Antibody Fv variants against RelE

The target was the bacterial mRNA interferase RelE: MHGLAFLPEALAEWNALDKGVRSQFRKALEKRLKSPVVESARLRGDLRECFKIKLQSSGHRLVYTIENDQLVVIVVAIGKRDNLAVYKASTKRLS

The starting Fv, with heavy (HC) and light (LC) chains each numbered sequentially, was: VH: EVQLVQSGAEVKKPGESLKISCKGSGYDFDDSVIGWVRQMPGKGLEWMGIIFLDFDEARYSPSFQGQVTISADKSITTAYLQWSSLKASDTAMYYCARYTVLGKELAMDLWGQGTLVTVSS VL: DIVMTQTPLSSPVTLGQPASISCRSSQSLVGSDGNNLLSWLQQRPGQPPRLLIYEASNRFSGVPDRFSGSGAGTDFTLKISRVEAEDVGVYYCMQNLLFPETFGGGTKVEIK

All structures and effects below came from a prediction model rather than from measurement, and real binding may differ.

The first variant combined HC F52L and HC F55I in CDR-H2. HC F52 had rested against RelE L4, A5, F6 and L11, and HC F55 against RelE L4, F6, W14, R26 and L29. Predicted binding was far weaker than for the starting design, which remained the incumbent. The variant could not be placed reliably on RelE. Removing both rings may have left this largely hydrophobic patch poorly covered.

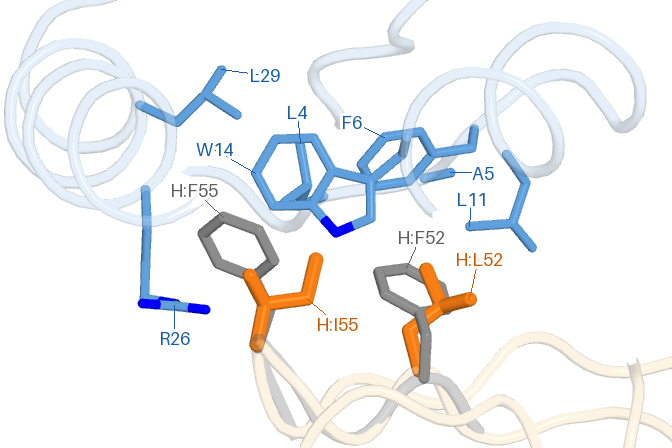
HC F52L and HC F55I laid onto the earlier pose, with old side chains gray, new ones orange, and RelE L4, A5, F6, L11, W14, R26 and L29 blue. Here and below, any dashes link polar atoms that lie close in one sampled model; the text follows the consensus of the predictions, so the two can differ.

HC F52Y added a hydroxyl to the ring beside RelE F6 and L11, while HC L106D replaced a CDR-H3 leucine lying on RelE L11, A12 and N15. This was a much poorer predicted binder, with no dependable complex. Burying a carboxylate is usually costly, though the tyrosine may also have contributed.

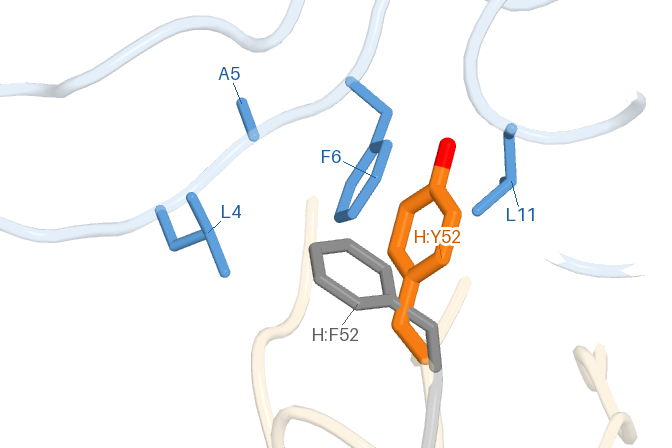
HC F52Y overlaid on the earlier pose beside RelE L4, A5, F6 and L11.

HC L106A alone shortened that leucine, which had covered the helical RelE residues L11, A12 and N15. Predicted affinity was far lower. The binding mode became uncertain, suggesting that a methyl group was too small to cover this part of the helix.

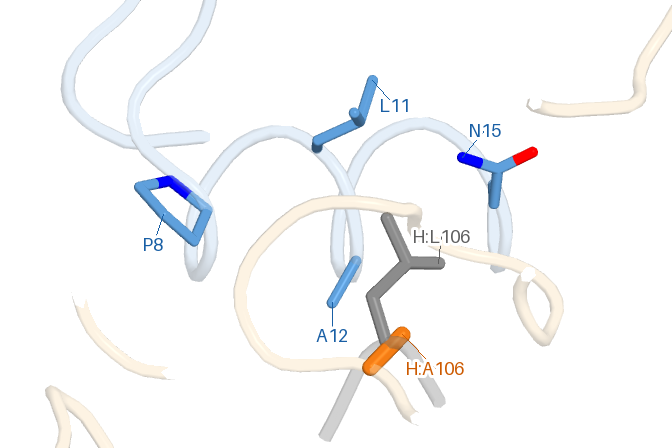
HC L106A overlaid on the earlier pose beside RelE P8, L11, A12 and N15.

In CDR-L3, LC N96S came with LC E101F. The asparagine had only grazed RelE P8, and the glutamate had made no consistent contact. The variant was a better predicted binder and became the incumbent. LC F101 now packed against RelE P8 and LC S96 stayed marginal, while HC D54 lost its packing on RelE W14. Aromatic rings pair well with proline, a plausible source of the gain, but neither replacement was tried alone.

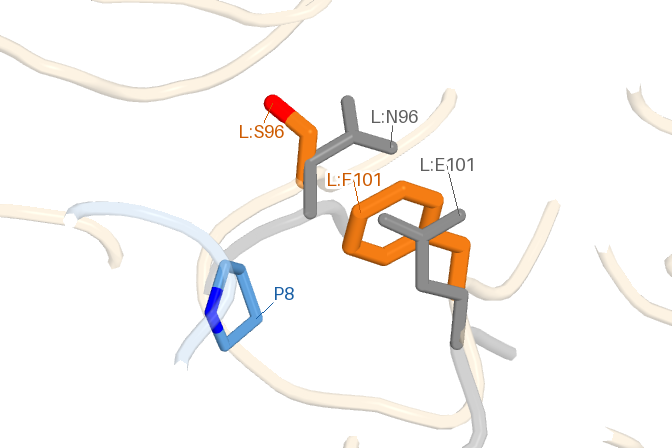
LC N96S and LC E101F with RelE P8.

LC S32G was paired with LC L98V. The CDR-L1 serine had hydrogen-bonded to RelE E9 and R93 and touched A89 and K92, whereas the leucine had hardly reached RelE P8. Predicted binding was weaker than the incumbent's. Glycine kept only the backbone hydrogen bond to RelE E9, and valine remained peripheral, so the missing serine side chain was the likelier cause.

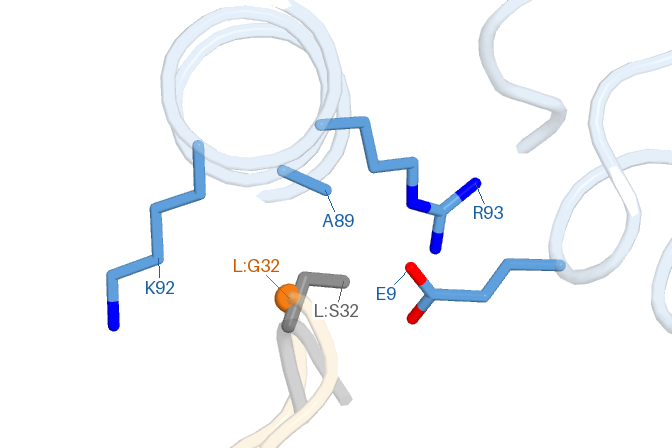
LC S32G with RelE E9, A89, K92 and R93.

LC F99Y altered a CDR-L3 ring that lay against RelE P8. Predicted affinity was essentially unchanged, and the incumbent kept its phenylalanine. Tyrosine made the same contact, its hydroxyl apparently adding little.

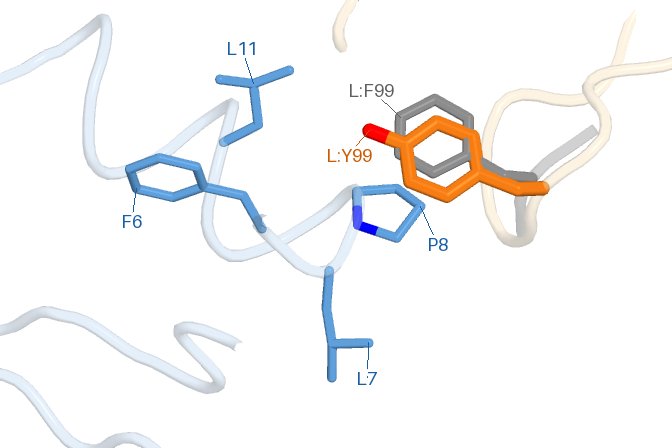
LC F99Y with RelE F6, L7, P8 and L11.

Next came HC F52N with HC L106P. In the incumbent, the phenylalanine touched RelE F6 and L11, and the leucine touched RelE L11 and A12. The pair gave a poorer predicted binder. Asparagine retained only RelE L11 and proline only RelE A12, and HC V101 came away from RelE N15. Thinner hydrophobic packing probably explained the decline, though the share of each replacement was unclear.

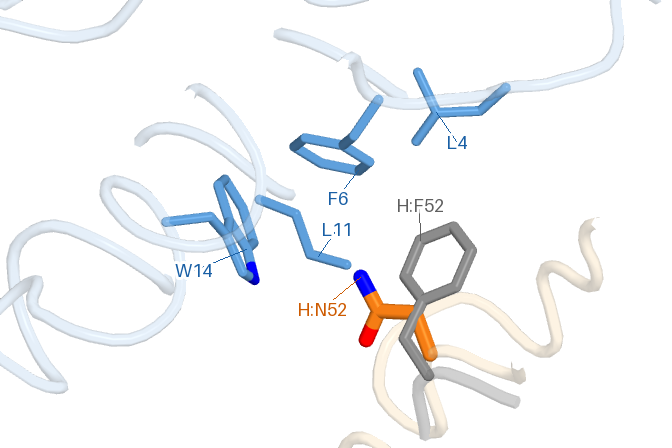
HC F52N with RelE L4, F6, L11 and W14.

HC F52E replaced the ring on RelE F6 and L11, and LC S32P replaced the serine bonded to RelE E9 and R93. Predicted binding weakened sharply, and no trustworthy pose emerged. Either a charge on the hydrophobic patch or proline's lack of a hydroxyl and a backbone NH could have been responsible.

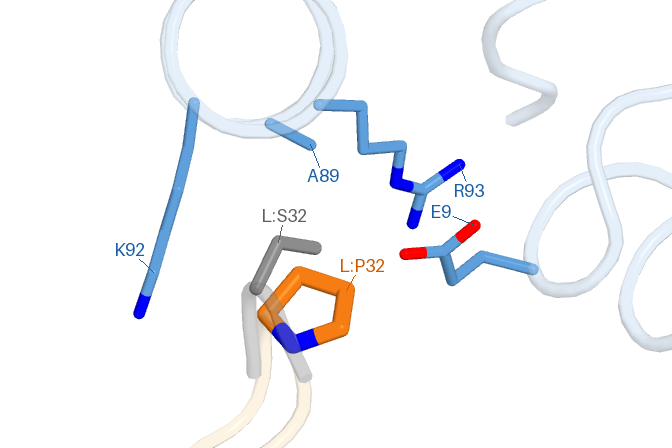
LC S32P with RelE E9, A89, K92 and R93.

LC G31Y put a large ring on a CDR-L1 position that had just brushed RelE E9. The result was a far poorer predicted binder, whose placement was uncertain. The loop may have lacked room for the side chain or needed the backbone freedom of glycine.

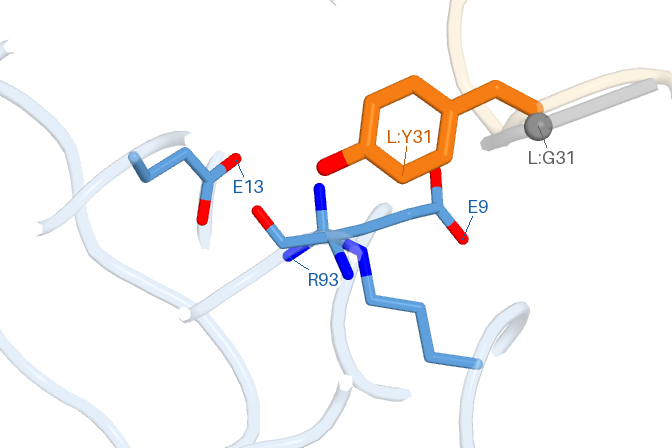
LC G31Y overlaid on the earlier pose beside RelE E9, E13 and R93.

LC G31E exchanged the same glycine near RelE E9 for glutamate. Predicted affinity fell far below the incumbent's. The new side chain pressed against RelE E9, bringing two negative charges together. LC L37 lost contact with RelE E9 and HC V33 with RelE L11, while LC D33 was no longer near the like-charged RelE E13. Since neutral tyrosine also fared badly, repulsion probably compounded a problem of space or loop shape.

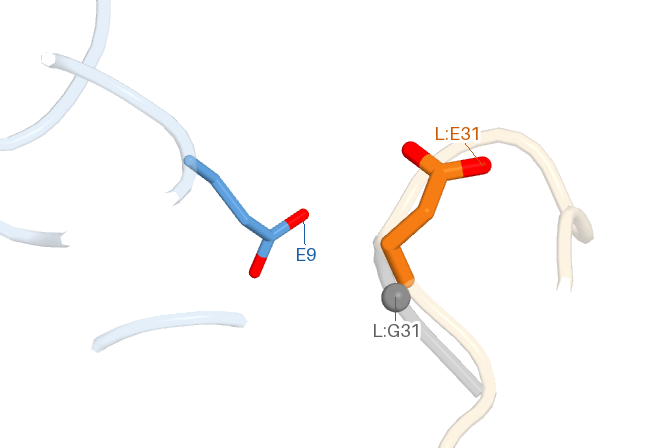
LC G31E with RelE E9.

LC G31Y was then combined with LC L37V, changing both the glycine beside RelE E9 and a leucine packed against that glutamate. Predicted binding was much weaker, with no reliable complex to inspect. The smaller valine evidently did not offset the tyrosine, and its own effect could not be separated.

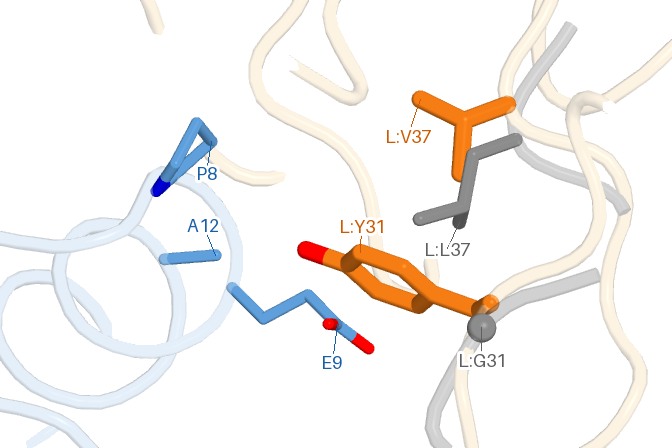
LC G31Y and LC L37V with RelE P8, E9 and A12.

HC D31S replaced a CDR-H1 aspartate that had formed a salt bridge with RelE R22. Predicted affinity was higher, making this variant the incumbent. Serine only skimmed RelE N15 and R22, while HC D54 regained its packing on RelE W14. The contacts did not readily explain the gain, although one fewer acid near HC D54 may have let the loops settle better.

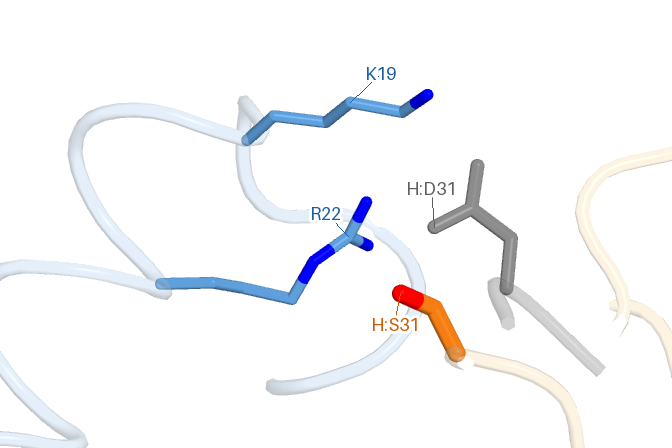
HC D31S with RelE K19 and R22.

HC F52Q and LC F101L exchanged two rings, the first now touching RelE F6, L11 and W14 and the second RelE P8. Predicted binding stayed about level, and neither replacement was kept. Glutamine held on to RelE F6 and L11, leucine made no stable contact, and HC S31 gained a backbone hydrogen bond to RelE R22. Both replacements may have been neutral, or a gain from one may have masked a loss from the other.

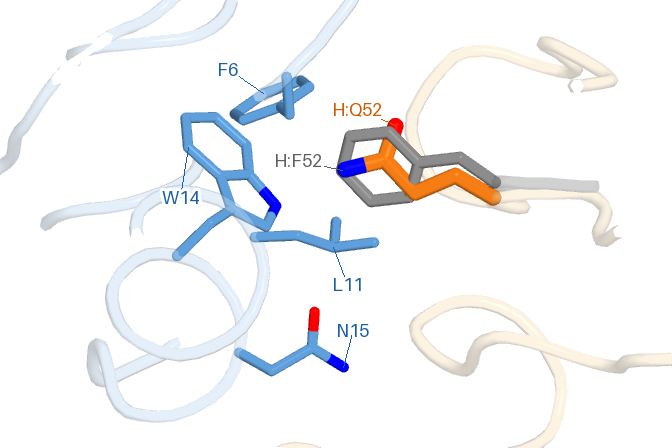
HC F52Q with RelE F6, L11, W14 and N15.

HC F52I alone put a branched aliphatic side chain where the ring had met RelE F6, L11 and W14. This better predicted binder took over as the incumbent. Isoleucine kept the contacts with RelE F6 and L11. HC S31 gained a backbone hydrogen bond to RelE R22, HC D54 a salt bridge to the same arginine, and HC F55 contact with RelE L29. A more compact hydrophobic residue may have allowed its neighbours to sit closer.

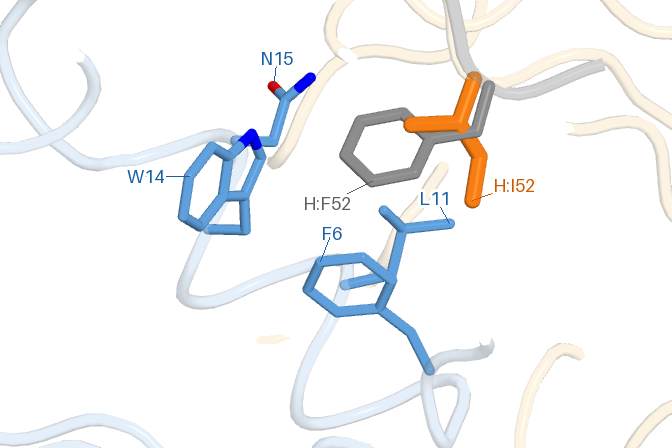
HC F52I with RelE F6, L11, W14 and N15.

HC E57W in CDR-H2 and HC K104M in CDR-H3 changed residues in faint contact with RelE L4 and A12, respectively. Predicted affinity was lower. Tryptophan lay against RelE L4 and A5 and hydrogen-bonded to the L4 backbone, methionine stayed marginal, and HC S31 lost its bond to RelE R22. The added contacts did not account for the decline, though the bulky ring might have shifted the fit elsewhere.

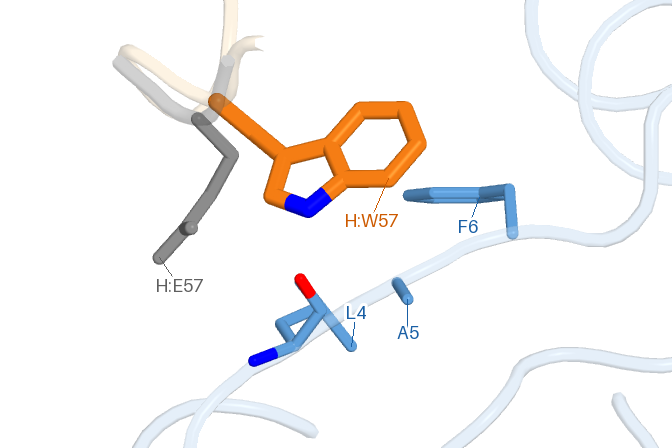
HC E57W with RelE L4, A5 and F6.

HC D54K reversed the charge of a CDR-H2 residue that had formed salt bridges with RelE R22 and R26, hydrogen-bonded to W14 and R26, and packed against W14. Predicted binding was far weaker, and the pose was no longer well defined. Lysine presumably gave up the salt bridges and was repelled by both arginines.

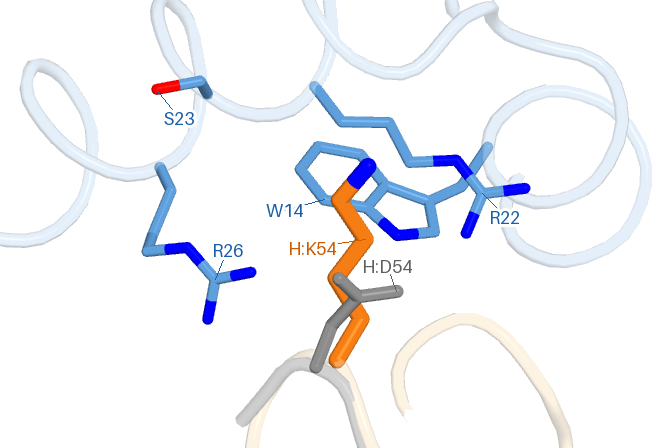
HC D54K overlaid on the earlier pose beside RelE W14, R22, S23 and R26.

HC T100E replaced a CDR-H3 threonine that had scarcely touched RelE N15. The variant was a comparable predicted binder, so the incumbent stood. Glutamate was equally peripheral, which probably explained why its charge mattered little.

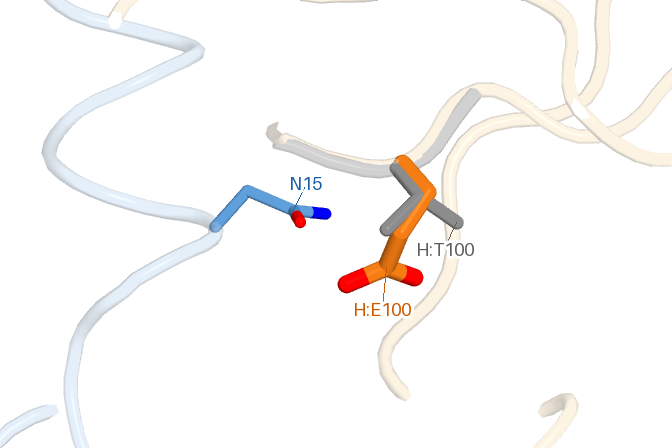
HC T100E with RelE N15.

The best design overall carried HC D31S, HC F52I, LC N96S and LC E101F. It was a far better predicted binder than the start, with a confidently modelled interface, and its sequence was: VH: EVQLVQSGAEVKKPGESLKISCKGSGYDFDSSVIGWVRQMPGKGLEWMGIIILDFDEARYSPSFQGQVTISADKSITTAYLQWSSLKASDTAMYYCARYTVLGKELAMDLWGQGTLVTVSS VL: DIVMTQTPLSSPVTLGQPASISCRSSQSLVGSDGNNLLSWLQQRPGQPPRLLIYEASNRFSGVPDRFSGSGAGTDFTLKISRVEAEDVGVYYCMQSLLFPFTFGGGTKVEIK

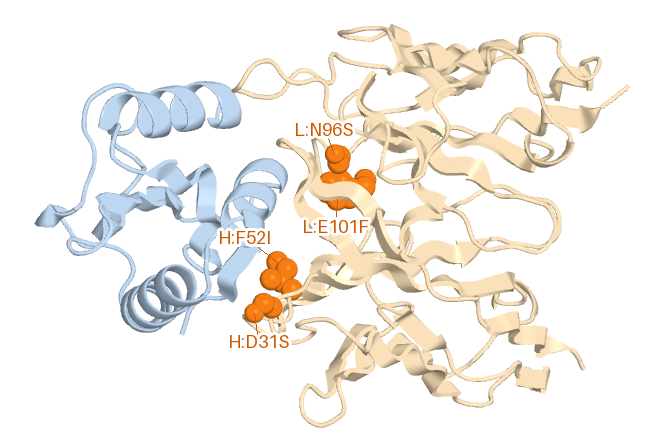
The final complex, with RelE pale blue, the Fv pale orange, and side chains that differ from the start as orange spheres.

On the heavy chain, the predictions favored hydrophobic cover for RelE's strand and adjoining helical surface. HC I52 lay on RelE F6 and L11, and the ring of HC F55 spanned RelE L4, F6, W14, R26 and L29. HC V33, V101 and L106 supplied aliphatic packing along RelE L11, A12, N15 and A16. Beside this patch, the acid HC D54 suited RelE W14, R22 and R26, and HC D28 paired with RelE K19, but neutral serine was preferred to aspartate at HC 31.

On the light chain, the favored arrangement had glycine at LC 31, a hydrogen-bonding serine at LC 32 facing RelE E9 and R93, and aromatic rings at LC 99 and 101 against RelE P8, although the second ring was dispensable in one combination. The predictions argued most clearly against a positive charge at HC 54, a very small side chain at HC 106, and bulk or negative charge at LC 31. Replacing both CDR-H2 rings at once was also disfavored, and extra contacts at the rim did not ensure higher predicted affinity.